# Side-chain substitutions in a nanobody directed at a Halieaceae aldehyde-activating protein

The surface covered by the nanobody lay across strands, helices and loops of an aldehyde-activating protein from Halieaceae. It presented aromatic and aliphatic side chains, interspersed with charged residues and a cluster of cysteines. All structures and binding outcomes described here were computed predictions, and none was measured experimentally.

Target sequence: MTQGGCLCGAVRFEVRAFSSGVFKCHCSKCRKAFGGASSAAVLAAQDDFSWTRGESAIGEYRASPGFLRRFCPACGSILPQHLADFNSYWIPAGLLEGDPGLALWQHIHVDSRASWEVLDAHTPARPAGFDS

Starting nanobody sequence: QVQLVETGGGLVQPGGSLRLSCTASGFIINDFFDHWVRQAPGKGLEWLSSIDGFGERTSYADSVKGRFTISRDNAKNTLYLQMNSLQPDDTAVYFCARISFKGATEPEPYWGQGTQVTVSS

Residues were numbered sequentially along each chain, without an antibody numbering scheme. Each variant carried one substitution in the binding loops of the nanobody (CDR1 to CDR3) and was compared with its parent, the best design up to that point.

## 1. Isoleucine 29 to valine

Isoleucine 29 in CDR1 was changed to valine. The starting nanobody could not be placed reliably on the target, so Ile29 had no assignable contacts. With valine introduced, the predicted verdict for binding was a large improvement, and this variant became the parent. Val29 rested against target Trp105, suggesting that the shorter branched side chain let the loop settle beside the indole ring.

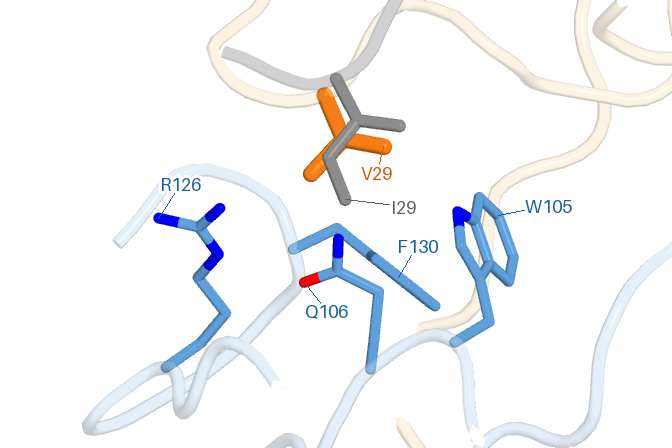
Isoleucine 29 (gray) to valine (orange) in the binder, with target Trp105, Gln106, Arg126 and Phe130 in blue. Dashes in these pictures mark polar contacts in a single prediction; the text counts only contacts that most of the models share.

## 2. Phenylalanine 101 to leucine

Phenylalanine 101 in CDR3, which sat among target Phe23, Leu43, Leu83, Trp90 and Phe130, was changed to leucine. The nanobody carrying this substitution greatly underperformed the parent in predicted binding and was set aside. No dependable pose emerged. Although hydrophobic, leucine probably lacked the size and flat face needed to fill this largely aromatic pocket.

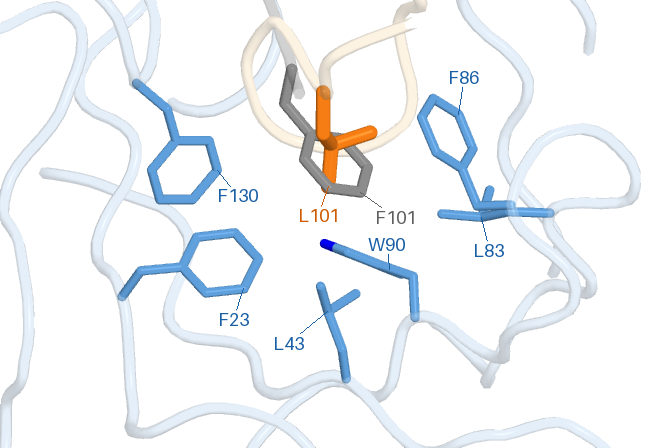
Phenylalanine 101 to leucine, with target Phe23, Leu43, Leu83, Trp90 and Phe130.

## 3. Aspartate 31 to glycine

Aspartate 31 in CDR1, which lay against target Trp105 and formed a hydrogen bond with it, was changed to glycine. The substitution pushed predicted binding sharply downward, and the parent was retained. The placement of the nanobody became uncertain, plausibly because removing the side chain took away a polar anchor and loosened the loop.

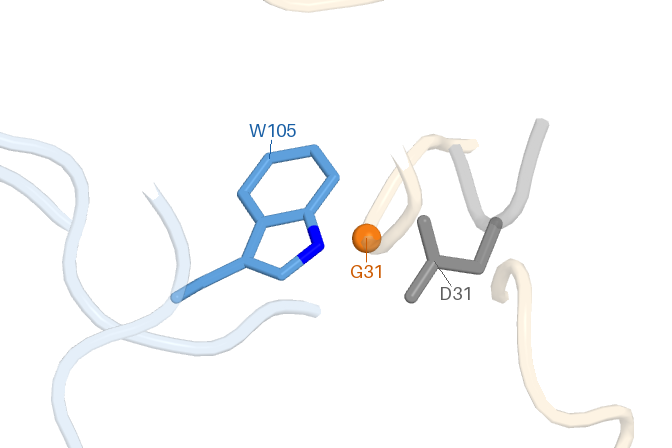
Aspartate 31 to glycine beside target Trp105, with the variant superimposed on the parent's pose.

## 4. Isoleucine 28 to serine

Isoleucine 28 in CDR1, in contact with target Asp131 and Ser132, was changed to serine. In the prediction, this variant came out far behind the parent and was not kept. It had no well-defined position on the target. Serine may have been too short to maintain contact with the end of the target chain.

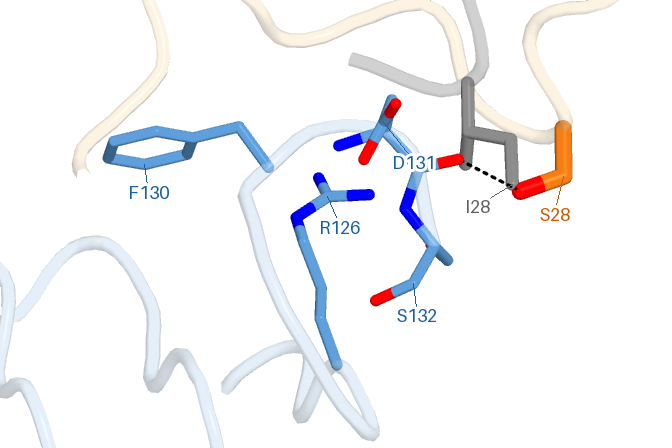
Isoleucine 28 to serine, with target Arg126, Phe130, Asp131 and Ser132.

## 5. Phenylalanine 27 to tyrosine

Phenylalanine 27 in CDR1, which only grazed target Asp131, was changed to tyrosine. The computed verdict for binding was severe impairment, so the parent stood. The complex could no longer be modelled with confidence. So slight a contact did not explain the result, although the ring may have supported CDR1 from a position that could not accommodate a hydroxyl.

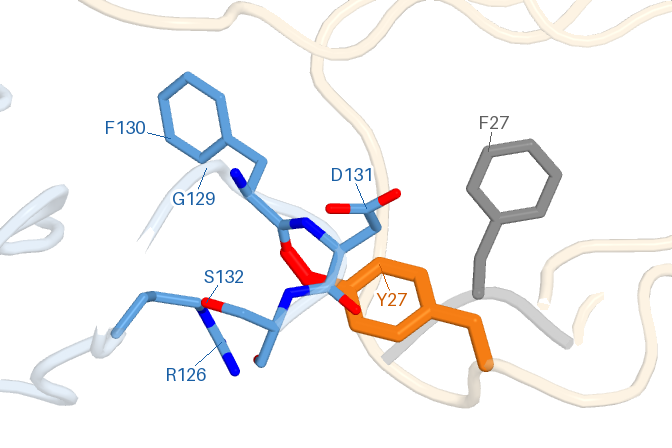
Phenylalanine 27 to tyrosine, with target Arg126, Gly129, Phe130, Asp131 and Ser132.

## 6. Phenylalanine 32 to methionine

Phenylalanine 32 in CDR1, which leaned on target Trp105 and Phe130, was changed to methionine. The resulting nanobody fell far short of the parent in modelled binding and was discarded. It adopted no reliable pose, which suggested that a flexible thioether was a poor replacement for a rigid ring against these aromatic residues.

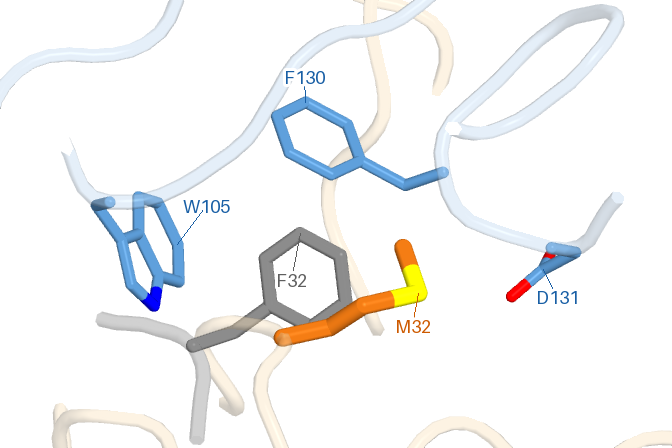
Phenylalanine 32 to methionine, with target Trp105, Phe130 and Asp131.

## 7. Aspartate 31 to isoleucine

Aspartate 31, the CDR1 hydrogen-bond partner of target Trp105, was changed to isoleucine. This drove predicted binding steeply downward, leaving the parent in place.

The nanobody shifted, and Ile31 lay against target Leu43, Phe86 and Ser88. Binder Ile28 reached target Gln106 and Phe130, and binder Asp52 formed a hydrogen bond with target Asn87. However, binder Val29, Phe32 and Phe33 parted from target Trp105, Phe130 and Ser19, respectively. Together with the glycine variant, this implied that aspartate helped to hold CDR1 in register, and that new contacts elsewhere did not compensate for its loss.

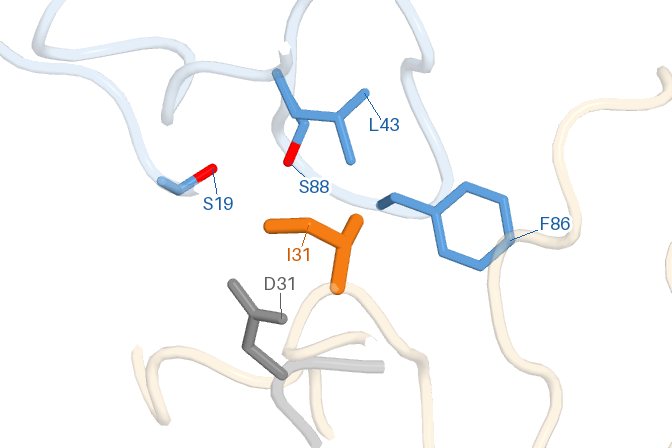
Aspartate 31 to isoleucine, with the parent superimposed on the variant's pose beside target Ser19, Leu43, Phe86 and Ser88.

## 8. Threonine 105 to phenylalanine

Threonine 105 in CDR3, which touched target Trp90, was changed to phenylalanine. This variant came out ahead in predicted binding and became the parent, carrying both Val29 and Phe105.

The new ring kept the contact with target Trp90 and extended to Ala33, Phe34, Phe67 and Ile78. Next to it, binder Glu106 gained a salt bridge with target Lys29 and a contact with target Phe67. Phenylalanine probably filled a hydrophobic recess that threonine had left largely vacant, and may also have steadied its neighbour.

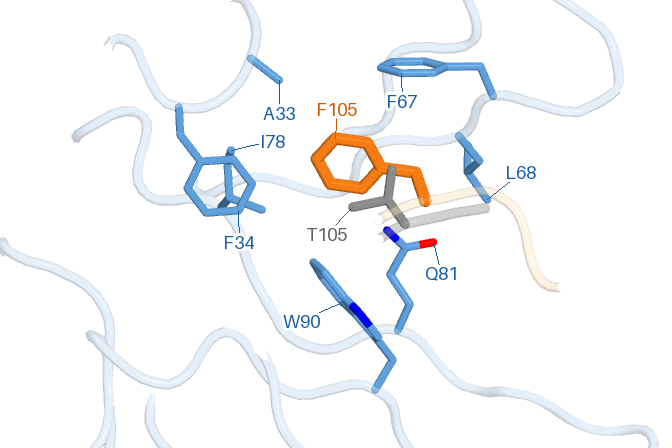
Threonine 105 to phenylalanine, with target Ala33, Phe34, Phe67, Ile78 and Trp90.

## 9. Arginine 57 to isoleucine

Arginine 57 in CDR2 was changed to isoleucine. The arginine had formed a salt bridge with target Asp48 and touched Ala17, while lying near the like charge of target Arg16. With isoleucine introduced, the predicted verdict was a large impairment of binding, and the variant was dropped. Its pose was unresolved. Losing the salt bridge apparently outweighed any relief from charge repulsion.

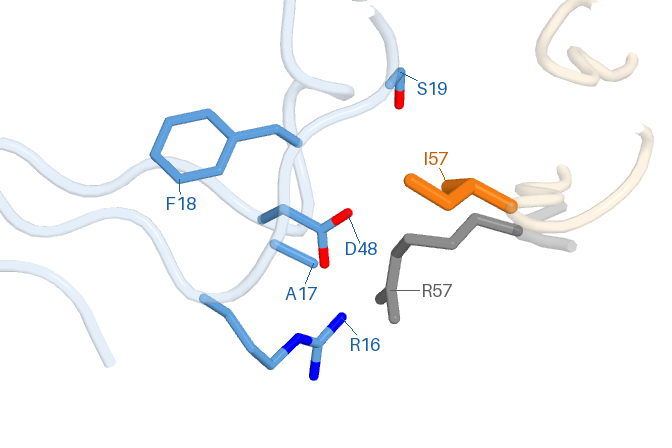
Arginine 57 to isoleucine, with the variant superimposed on the parent's pose beside target Arg16, Ala17 and Asp48.

## 10. Arginine 57 to proline

The same CDR2 arginine, paired with target Asp48 and close to Ala17 and Arg16, was changed to proline. This nanobody substantially underperformed the parent in computed binding and was not retained. It could not be positioned with confidence. As with isoleucine, the missing salt bridge was a likely cause, perhaps compounded by the restricted backbone of proline.

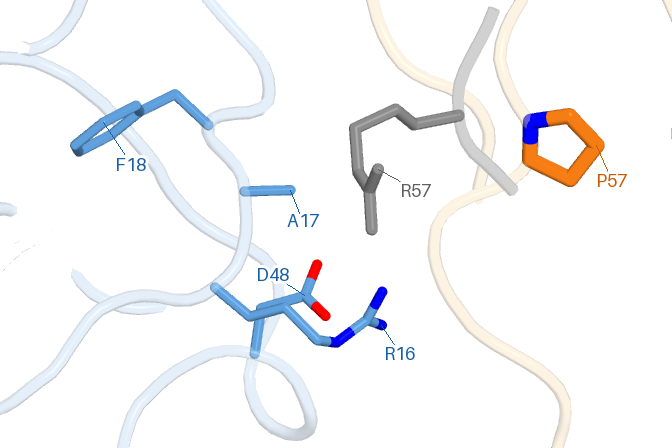
Arginine 57 to proline, with target Arg16, Ala17, Phe18 and Asp48.

## 11. Isoleucine 28 to lysine

Isoleucine 28 in CDR1, which rested on target Asp131 and Ser132, was changed to lysine. The substitution left predicted binding essentially where it had been, and the parent was kept.

Lys28 only brushed target Arg126 and Ser132. Binder Ser100, Phe101 and Ala104 gained contacts with target Phe130, Leu83 and Trp90, respectively, while binder Phe32 lost target Trp105 and binder Phe101 lost target Phe130. These changes may have offset one another. Given the serine result, side-chain length seemed to matter more here than strict hydrophobicity.

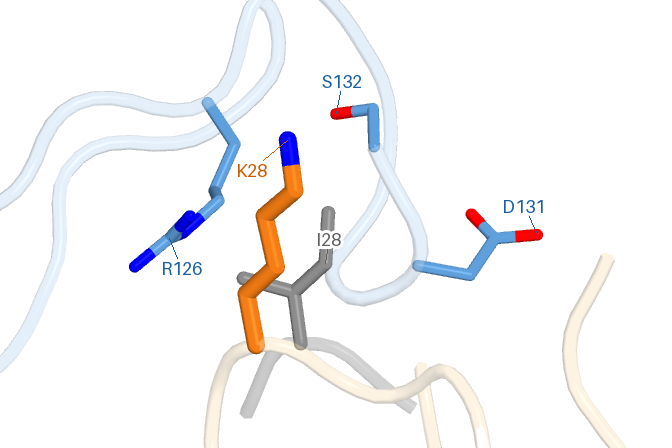
Isoleucine 28 to lysine, with target Arg126, Asp131 and Ser132.

## 12. Phenylalanine 101 to leucine alongside Phe105

Phenylalanine 101 was changed to leucine in the parent that now carried Phe105. In that CDR3, Phe101 contacted target Phe23, Leu43, Trp90 and Phe130. The variant finished far behind the parent in predicted binding and was rejected. Once more it lacked a reliable pose, suggesting that the ring at binder position 105 could not stand in for the one at 101.

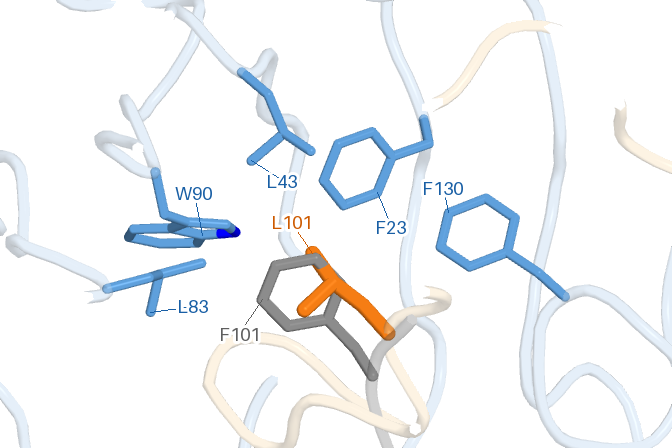
Phenylalanine 101 to leucine, shown among target Phe23, Leu43, Leu83, Trp90 and Phe130.

## 13. Isoleucine 99 to valine

Isoleucine 99 in CDR3, which lay against target Phe86, was changed to valine. The computed verdict for binding was no appreciable change, so isoleucine stayed. Val99 still met target Phe86, although binder Ala104 lost its contact with target Cys30. The smaller branched side chain appeared to supply enough nonpolar surface at this position.

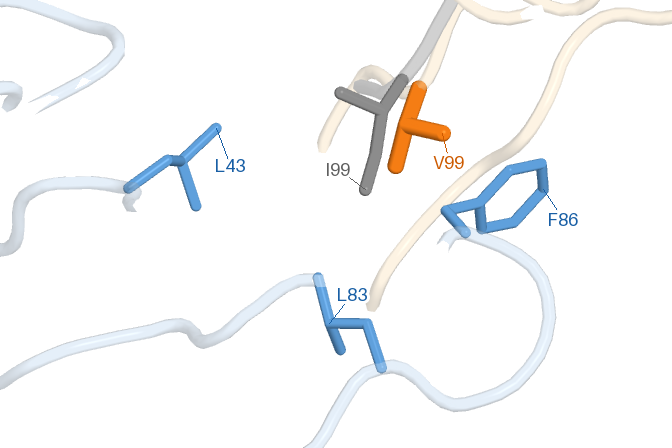
Isoleucine 99 to valine, with target Leu43, Leu83 and Phe86.

## 14. Proline 107 to histidine

Proline 107 in CDR3, in marginal contact with target Leu83, was changed to histidine. The nanobody carrying histidine performed far worse than the parent in modelled binding and was set aside. No clear binding arrangement was obtained. Direct contacts offered little explanation, but the rigidity of proline may have helped to shape CDR3.

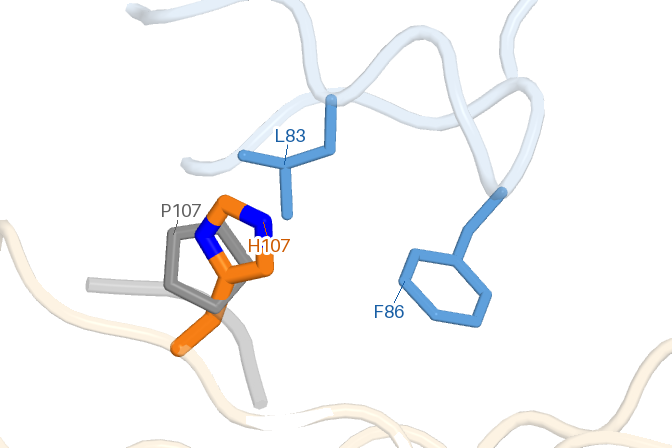
Proline 107 to histidine, with target Leu83 and Phe86.

## 15. Glycine 103 to proline

Glycine 103 in CDR3, which skimmed target Cys25, Cys27 and Cys30, was changed to proline. This sent predicted binding far downward, and the parent was unchanged. The variant could not be located reliably on the target. The proline ring may have crowded the cysteines or imposed a backbone geometry unsuited to this part of the loop.

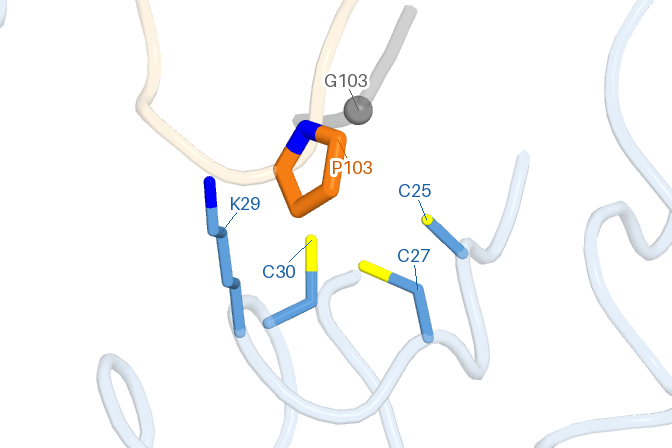
Glycine 103 to proline, with target Cys25, Cys27, Lys29 and Cys30.

## 16. Tyrosine 110 to lysine

Tyrosine 110 in CDR3, hydrogen-bonded to target Asp131, was changed to lysine. When modelled, the variant came out far behind the parent and was not carried forward.

Lys110 formed a salt bridge with target Asp131, and binder Ala104 gained contact with target Trp90. In CDR1, however, Ile28 lost target Ser132, and Val29 lost target Trp105 and Gln106. The tyrosine may therefore have helped to seat CDR1, a role that the new charge pair did not replace.

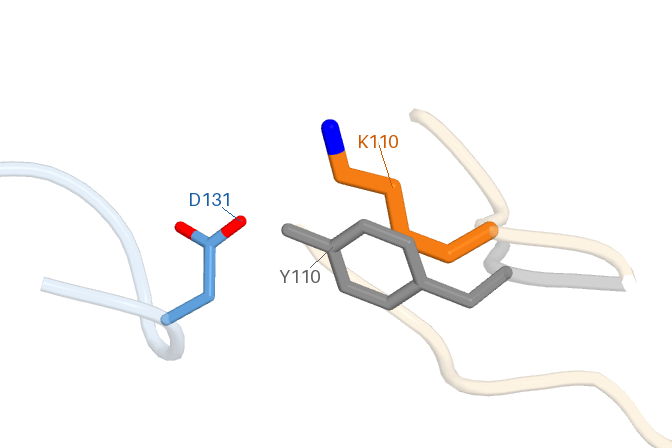
Tyrosine 110 to lysine, with target Asp131.

## 17. Glycine 103 to serine

Glycine 103, the CDR3 residue lightly touching target Cys25, Cys27 and Cys30, was changed to serine. With serine introduced, the predicted verdict for binding was improvement, and this variant became the parent.

Ser103 grazed the same cysteines and also target Ile108, while binder Ala104 and Glu106 lost contact with target Cys30 and Gly66, respectively. These contacts did not readily account for the gain. Serine may have restrained the loop gently, without the severe constraint of proline.

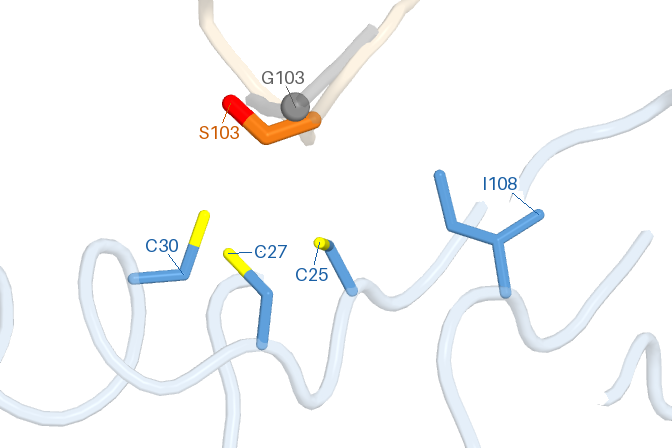
Glycine 103 to serine, with target Cys25, Cys27, Cys30 and Ile108.

## 18. Phenylalanine 27 to lysine

Phenylalanine 27 in CDR1, which scarcely reached target Asp131, was changed to lysine. This nanobody greatly underperformed the parent in predicted binding and was discarded. Its position on the target was uncertain. As with tyrosine, the interface contacts left the loss unexplained, although both results were consistent with a nonpolar ring supporting the loop.

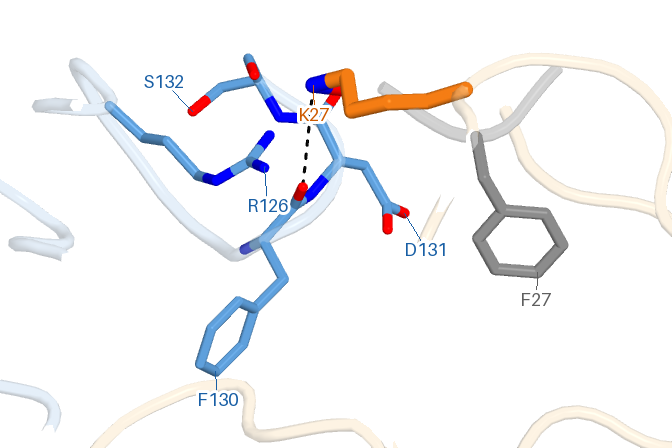
Phenylalanine 27 to lysine, with target Arg126, Phe130, Asp131 and Ser132.

## The final design and the preferences of the target

The best design combined isoleucine 29 to valine, glycine 103 to serine and threonine 105 to phenylalanine. It ranked far above the starting nanobody in predicted binding, and its interface was modelled with confidence.

Final nanobody sequence: QVQLVETGGGLVQPGGSLRLSCTASGFIVNDFFDHWVRQAPGKGLEWLSSIDGFGERTSYADSVKGRFTISRDNAKNTLYLQMNSLQPDDTAVYFCARISFKSAFEPEPYWGQGTQVTVSS

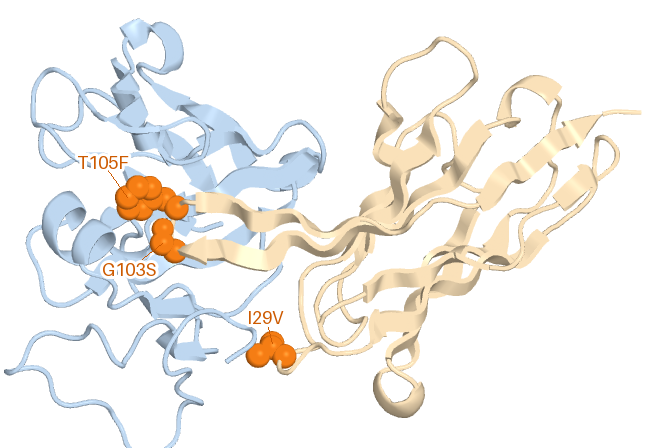
The whole final complex, with the target in pale blue, the binder in pale orange and the side chains that differ from the start as orange spheres.

The predictions favored a binder that met the aromatic surface of this target with rings of its own. In CDR3, Phe101 lay among target Phe23, Leu43, Trp90 and Phe130, while binder Phe105 covered target Cys30, Ala33, Phe34, Phe67 and Trp90. In CDR1, Phe32 and the compact Val29 both engaged target Trp105 and Phe130. Target Phe86 was surrounded by binder His35, Trp47, Ala97, Ile99, Pro109 and Trp111. Of this group only position 99 was varied, and valine served about as well as isoleucine.

Around these contacts, the predictions favored specific polar partners: binder Asp31 for target Trp105, binder Arg57 for target Asp48 and binder Tyr110 for target Asp131. Binder Glu106 also paired with target Lys29, although its contribution was never isolated. Among binder positions with little direct contact, the preferred residues were phenylalanine at 27, serine at 103 and proline at 107, possibly for their effects on loop shape. Position 28 accepted isoleucine or lysine, but not the short serine.

The predictions argued against replacing the binder's rings at 32 and 101 with methionine and leucine, respectively, against tyrosine or lysine at 27, and against proline at 103. They also disfavored giving up Asp31, Arg57, Pro107 or Tyr110, even where the replacement offered new hydrophobic contacts or a salt bridge.